User: The target is a stress-response A/B barrel domain-containing protein from Eubacteriales.

Target sequence: MVKHIVFWNVRNDDQKKHNMEEMKKRLTALVGKVDGLISAEVGFNFNEKGYDLALYSIFKDKASLDGYQVHPDHLKVKEFVHSVITDRAVVDFEF

Starting nanobody sequence: ELQLVESGGGLVQAGGSLTVSCAASGFLDEDTIMGWSRQAPGKERELVAAIAYTGVIKYADTVKGRFTISRDNAKNTLYLQMNSLKPEDTAMYYCAAIVTVYNGITSREYFYWGQGTQVTVSG

Modelled complex:
């Protein structure tokens, strides 16, 4: 199995909380639409320092993660995410 | 700077076929995803197909079995072969690229769009 973990910062404007909630909604909704995406959880950092939120996702295998990266439903979510974030970090690993 | 130029659009009868192409100028690497979006008048833009540099492909359900995306990395050209065309396939078709640029431990994603090529399916 593969873990895909992403951290983001969201732009610091009056829509920040709304945009974080929308990211969570759209990212978690991909479960059942993307083959091999087993689970997707989004958590908000309760600390003021560090990244604003994280995706913790589990894929069946590396091939499923590769398919996710080009999946039309995910790319639509990514377009939204790109429009509201200021910073991004990713780690992918097998387990 | 990546630039994308579409061509090959036109008027086609229902049930017909058409291939659109997209010439990319600039660098493309293994972190670049390319795809086709379409937008009909009064509707939201819909991503219909995407392809990774490695050749991994996904389609929207609305076009599966009818459309084929391909890329020629040597020519920096993306293609969309559209078969069994329907009036609801009428739209402006846009080439898209997503380039991921790494800056140490972080990354940024850049979205590039072409100007579009019109496909009109009559009947």
């Amino acid at each position: 199995m593969v873990k895909h973990i992403v951290f983001w910062n969201v732009r610091n404007d009056d829509q920040k909380k709304h945009n974080m909630e929308e990211m969570k909604k759209r990212l978690t909704a991909l479960v059942g639409k993307v083959d091999g995406l087993i689970s997707a959880e989004v958590g908000f950092n309760f600390n003021e320092k560090g990244y604003d939120l994280a995706l913790y996702s589990i894929f069946k295998d590396k091939a499923s993660l590769d398919g996710y990266q080009v999946h039309p439903d995910h790319l639509k979510v990514k377009e939204f995410v790109h429009s509201v974030i200021t910073d991004r970090a990713v780690v992918d690993f097998e387990f | 700077e990546l630039q994308l130029v579409e061509s090959g659009g036109g008027l086609v009868q229902a049930g017909g076929s058409l291939t659109v192409s997209c010439a990319a100028s600039g660098f493309l690497d293994e972190d670049t995803i390319m795809g086709w979006s379409r937008q009909a008048p009064g509707k939201e833009r819909e991503l219909v197909a995407a392809i990774a540099y490695t050749g991994v492909i996904k389609y929207a359900d609305t076009v599966k079995g009818r459309f084929t995306i391909s890329r020629d990395n040597a020519k920096n050209t993306l293609y969309l072969q559209m078969n069994s065309l329907k009036p609801e396939d009428t739209a402006m078709y846009y080439c898209a690229a997503i380039v991921t640029v790494y800056n140490g431990i972080t990354s940024r994603e850049y979205f590039y769009w072409g100007q579009g090529t019109q496909v009109t399916v009559s009947g």

Advisor: All structures and binding effects discussed here are computed predictions, not experimental measurements.

User: What happens with S107D and E109D together in the binder's CDR3?

Advisor: Predicted binding is far weaker, so the start remains the current lead. There, S107 hydrogen-bonds to target R88, including backbone to backbone, while E109 forms salt bridges with target K78 and R88. The edited binder cannot be placed reliably, and neither edit can be blamed alone.

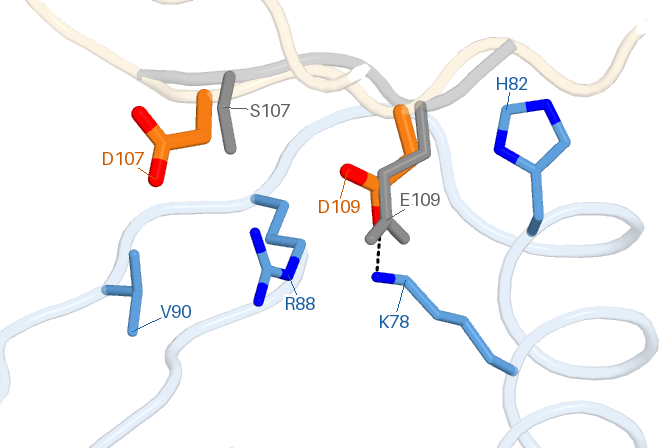
S107D and E109D near target K78, H82 and R88, with old side chains gray, new ones orange and target residues blue. The close-ups each come from a single predicted structure, whose polar contacts are dashed; the text counts only contacts that most of the models share.

User: What about A52Q with K58F in CDR2?

Advisor: The pair scores about level with the current lead and is not kept. Q52 reaches target D66, Q69 and V70, where alanine only grazes V70. F58 keeps target V70 but trades G67 and H71 for P72. Binder I33 and L47 lose contact with target V70 and L75, respectively, so gains and losses may cancel.

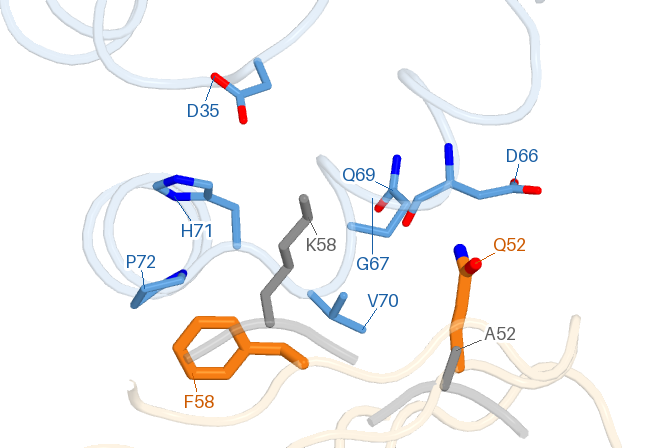
A52Q and K58F beside target D66, Q69, V70 and P72.

User: And R108N with E109W?

Advisor: This is a poorer predicted binder, and both edits are dropped. In the current lead, R108 hydrogen-bonds to the backbone of target T86. Tryptophan cannot replace the salt bridges of binder E109, a plausible cost, but the new pose is uncertain and the edits are not separated.

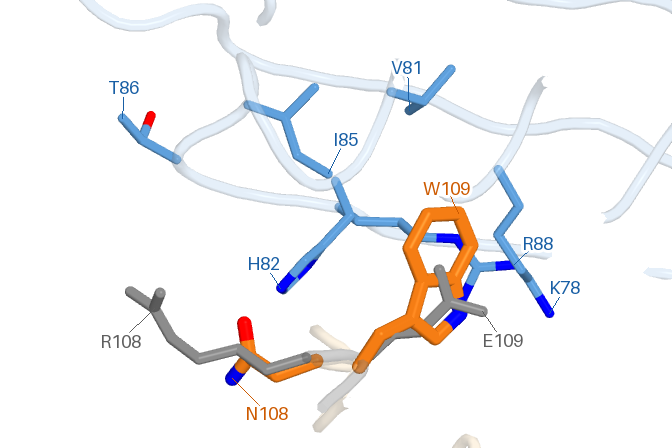
R108N and E109W with target K78, H82, T86 and R88.

User: How does F111H fare?

Advisor: It scores far below the current lead, so F111 stays. That CDR3 ring rests against K78, E79 and H82 on a target helix. The smaller, more polar histidine may cover this surface less well, though there is no dependable pose to show it.

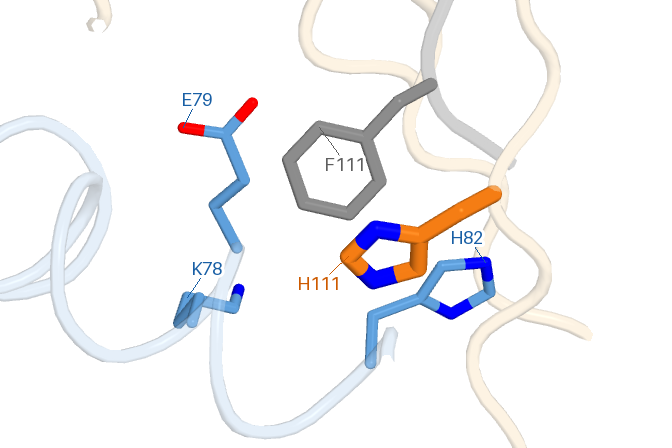
F111H beside target K78, E79 and H82.

User: What does R108L do?

Advisor: This variant is expected to be a much stronger binder and becomes the current lead. Arginine's hydrogen bond to the target T86 backbone gives way to leucine packing against target I85 and D87, and binder T106 gains a hydrogen bond to that aspartate. A compact hydrophobic side chain seems to suit this patch better than a long, charged one.

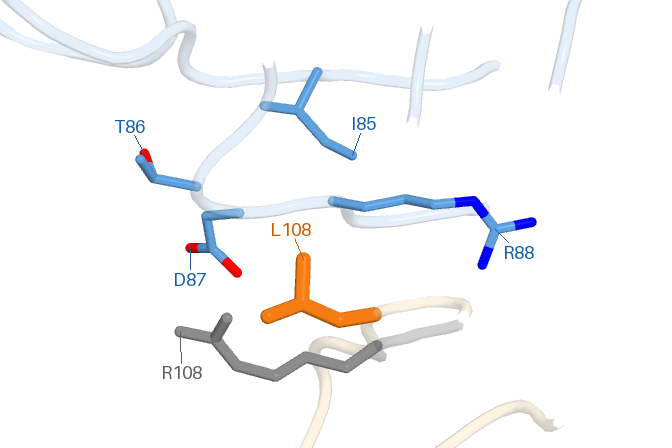
R108L with target I85, T86, D87 and R88.

User: What comes of T106Y?

Advisor: Predicted binding is much weaker, so T106 is retained. Threonine nestles against target D87 and hydrogen-bonds to it, whereas tyrosine only brushes target R88. Binder L108 also loses target I85, suggesting that the large ring disturbs the loop's fit.

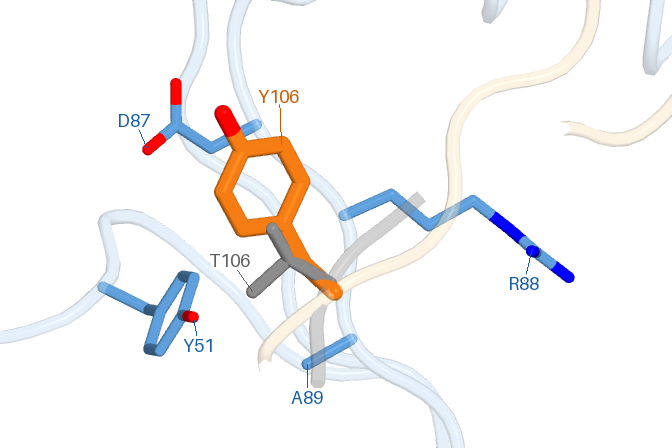
T106Y near target Y51, D87, R88 and A89.

User: Back in CDR2, what about K58N?

Advisor: It is a better predicted binder and joins R108L in the current lead. Like lysine, asparagine lies against target V70 and H71, but it turns a simple contact with target G67 into a hydrogen bond to its backbone. That bond, the shorter side chain or the removal of charge could each help.

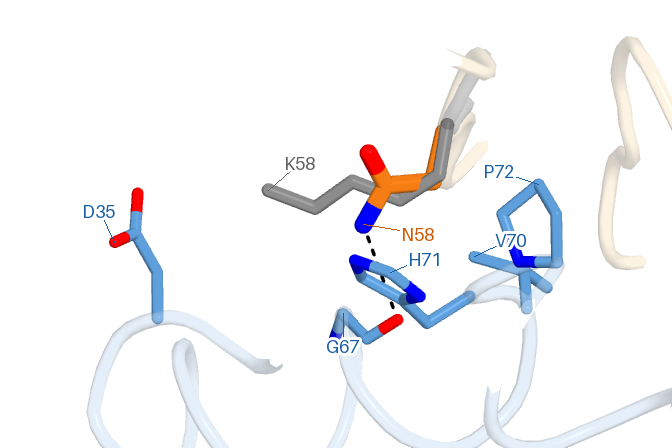
K58N beside target G67, V70, H71 and P72.

User: And N58L at that same position?

Advisor: It scores far below the current lead, which keeps N58. Leucine touches target G67 without the hydrogen bond and loses V70 and H71. The binder shifts, giving up the bond from its T106 to target D87 and bringing its E44 near the similarly charged target D73. A branched, nonpolar side chain appears to fit badly here.

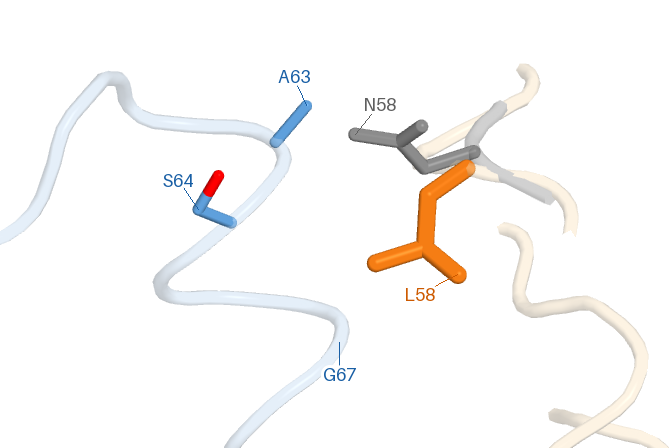
N58L near target A63, S64 and G67, with the old binder overlaid on the new pose.

User: What is the effect of S107W?

Advisor: The variant is expected to be a far weaker binder and is set aside. Serine's hydrogen bonds to target R88 vanish, leaving tryptophan only a glancing contact. Binder T106 gains a bond to that arginine's backbone, but L108 loses target T86 and D87. The bulk probably prevents close pairing with the target strand.

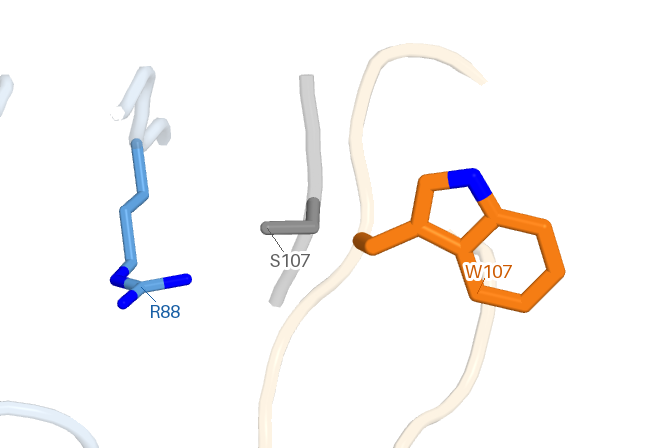
S107W next to target R88.

User: How about T54N together with E109D?

Advisor: Predicted binding is stronger, and both edits enter the current lead. Binder position 54 makes no lasting target contact before or after. D109 keeps the salt bridges to target K78 and R88, and adds packing and a hydrogen bond from its own backbone to target H82. The shorter acid may fit more snugly, though this step does not isolate it. The result also casts suspicion on S107D in the earlier pair.

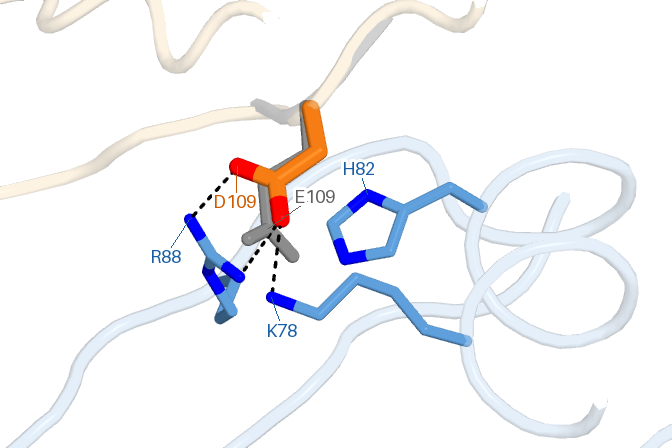
E109D with target K78, H82 and R88.

User: What does Y59Q change?

Advisor: Predicted binding is essentially unchanged, and Y59 stays. Both side chains merely skim target P72, so this position seems peripheral, even though binder A60 loses its contact with that proline.

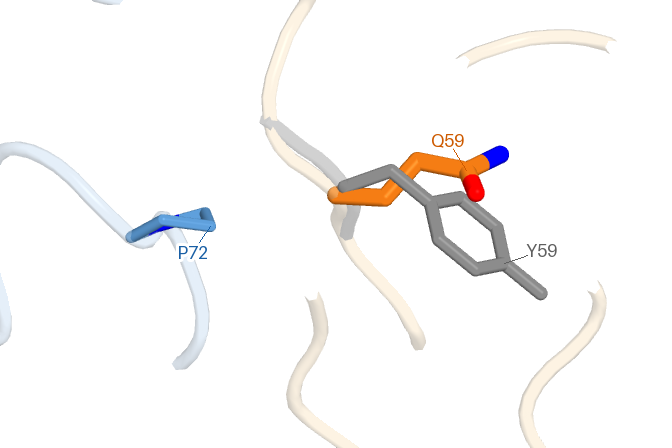
Y59Q beside target P72.

User: And S107Y?

Advisor: It scores below the current lead and is not adopted. Tyrosine's backbone still hydrogen-bonds to target R88, but serine's backbone-to-backbone pairing is gone. Binder T106 swaps packing on that arginine for a bond to its backbone, while binder I98 and L108 lose target L75 and T86, respectively. As with tryptophan, the ring seems too large.

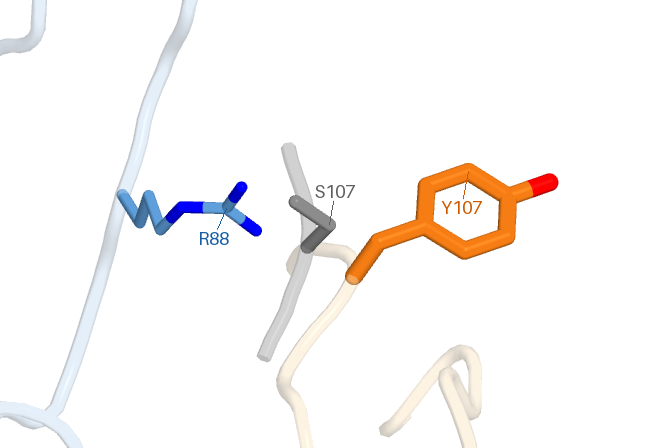
S107Y next to target R88.

User: What happens with I33R and N58S?

Advisor: Together they make a much poorer predicted binder, so neither is kept. In CDR1, R33 retains isoleucine's contact with target V70 and adds hydrogen bonds to Q69, but puts positive charge near target K78. S58 holds only target V70, losing the G67 bond, H71 and P72. Repulsion, lost contacts or both may outweigh the new bonds.

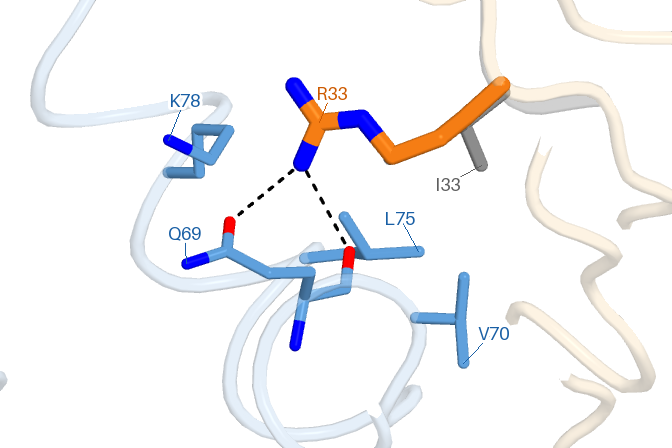
I33R with target Q69, V70, L75 and K78.

User: What about A52N with T100W?

Advisor: The pair scores far below the current lead and is discarded. Binder A52 and T100 hardly reach target V70 and R88, respectively. Larger residues might crowd the interface, but without a trustworthy pose the contacts cannot explain the result.

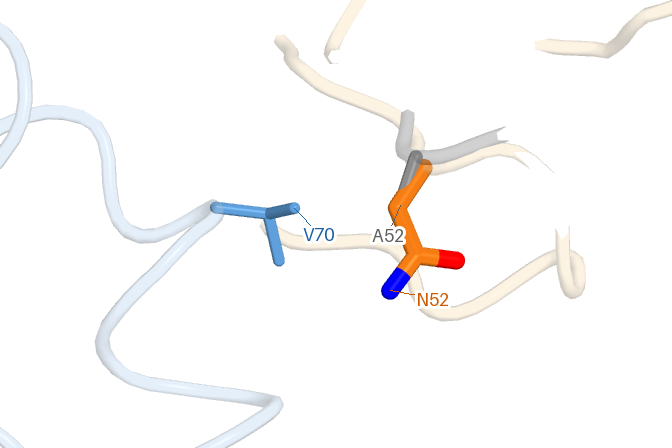
A52N beside target V70.

User: And T100D alone?

Advisor: Predicted binding is far weaker, so T100 remains. Aspartate turns a faint contact with target R88 into a salt bridge, and binder D109 gains a hydrogen bond to target H82. These contacts look favorable and do not explain the drop. One possibility is the cost of stripping water from another charged group.

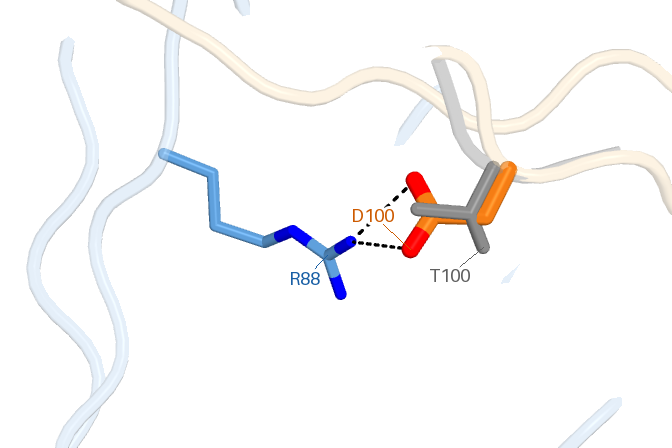
T100D next to target R88.

User: How does N58G compare?

Advisor: It scores about the same, and the current lead keeps N58. Glycine loses the bond to target G67 and scarcely meets V70 and P72, while binder I33 picks up target Q69. The asparagine bond therefore looks dispensable, and K58N may have helped mainly by removing lysine.

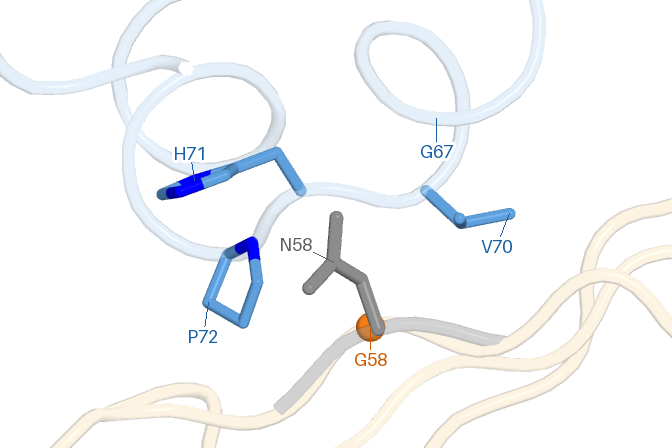
N58G with target G67, V70, H71 and P72.

User: What does L108D do?

Advisor: It is expected to be a much weaker binder, so L108 stays. Leucine covers target I85, T86 and D87, whereas aspartate holds no stable contact. The bond from binder T106 to target D87 and the salt bridge from binder D109 to target R88 also disappear. Lost hydrophobic packing, perhaps with repulsion from target D87, seems to loosen the loop.

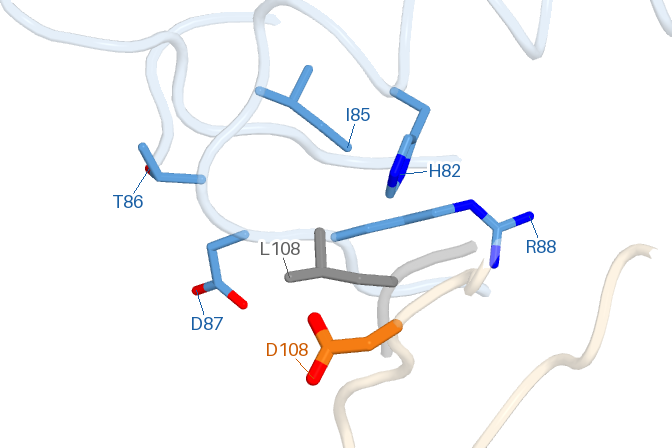
L108D near target I85, T86, D87 and R88.

User: Which design is best overall?

Advisor: The one carrying T54N, K58N, R108L and E109D. Its predicted binding is far stronger than the start's, and its interface is modelled with confidence.

Final sequence: ELQLVESGGGLVQAGGSLTVSCAASGFLDEDTIMGWSRQAPGKERELVAAIAYNGVINYADTVKGRFTISRDNAKNTLYLQMNSLKPEDTAMYYCAAIVTVYNGITSLDYFYWGQGTQVTVSG

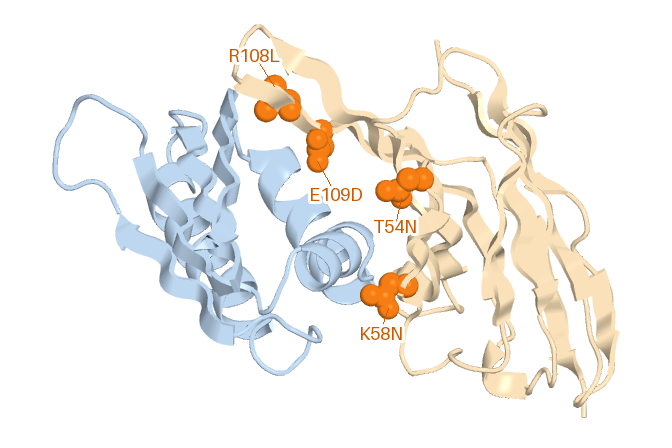
The whole final complex, with the target pale blue, the binder pale orange and side chains that differ from the start as orange spheres.

User: So what does this target want from a binder?

Advisor: The predictions favor a CDR3 fitted closely to target residues I85 to R88. That means small polar side chains at binder T106 and S107, bonding to target D87 and R88, and a hydrophobic leucine at 108, the clearest single gain. They also favor an acid at binder 109, bridging target K78 and R88, and phenylalanine at 111 against the target helix at K78 and E79.

Around target V70, P72 and L75, binder I33, L47, A50 and I98 supply nonpolar contacts, while position 58 does best with asparagine or glycine.

In the binder, the predictions argue against large rings at 106 or 107, aspartate at 100 or 108, histidine at 111 and leucine at 58. An added salt bridge or hydrogen bond is not enough by itself to make predicted binding stronger.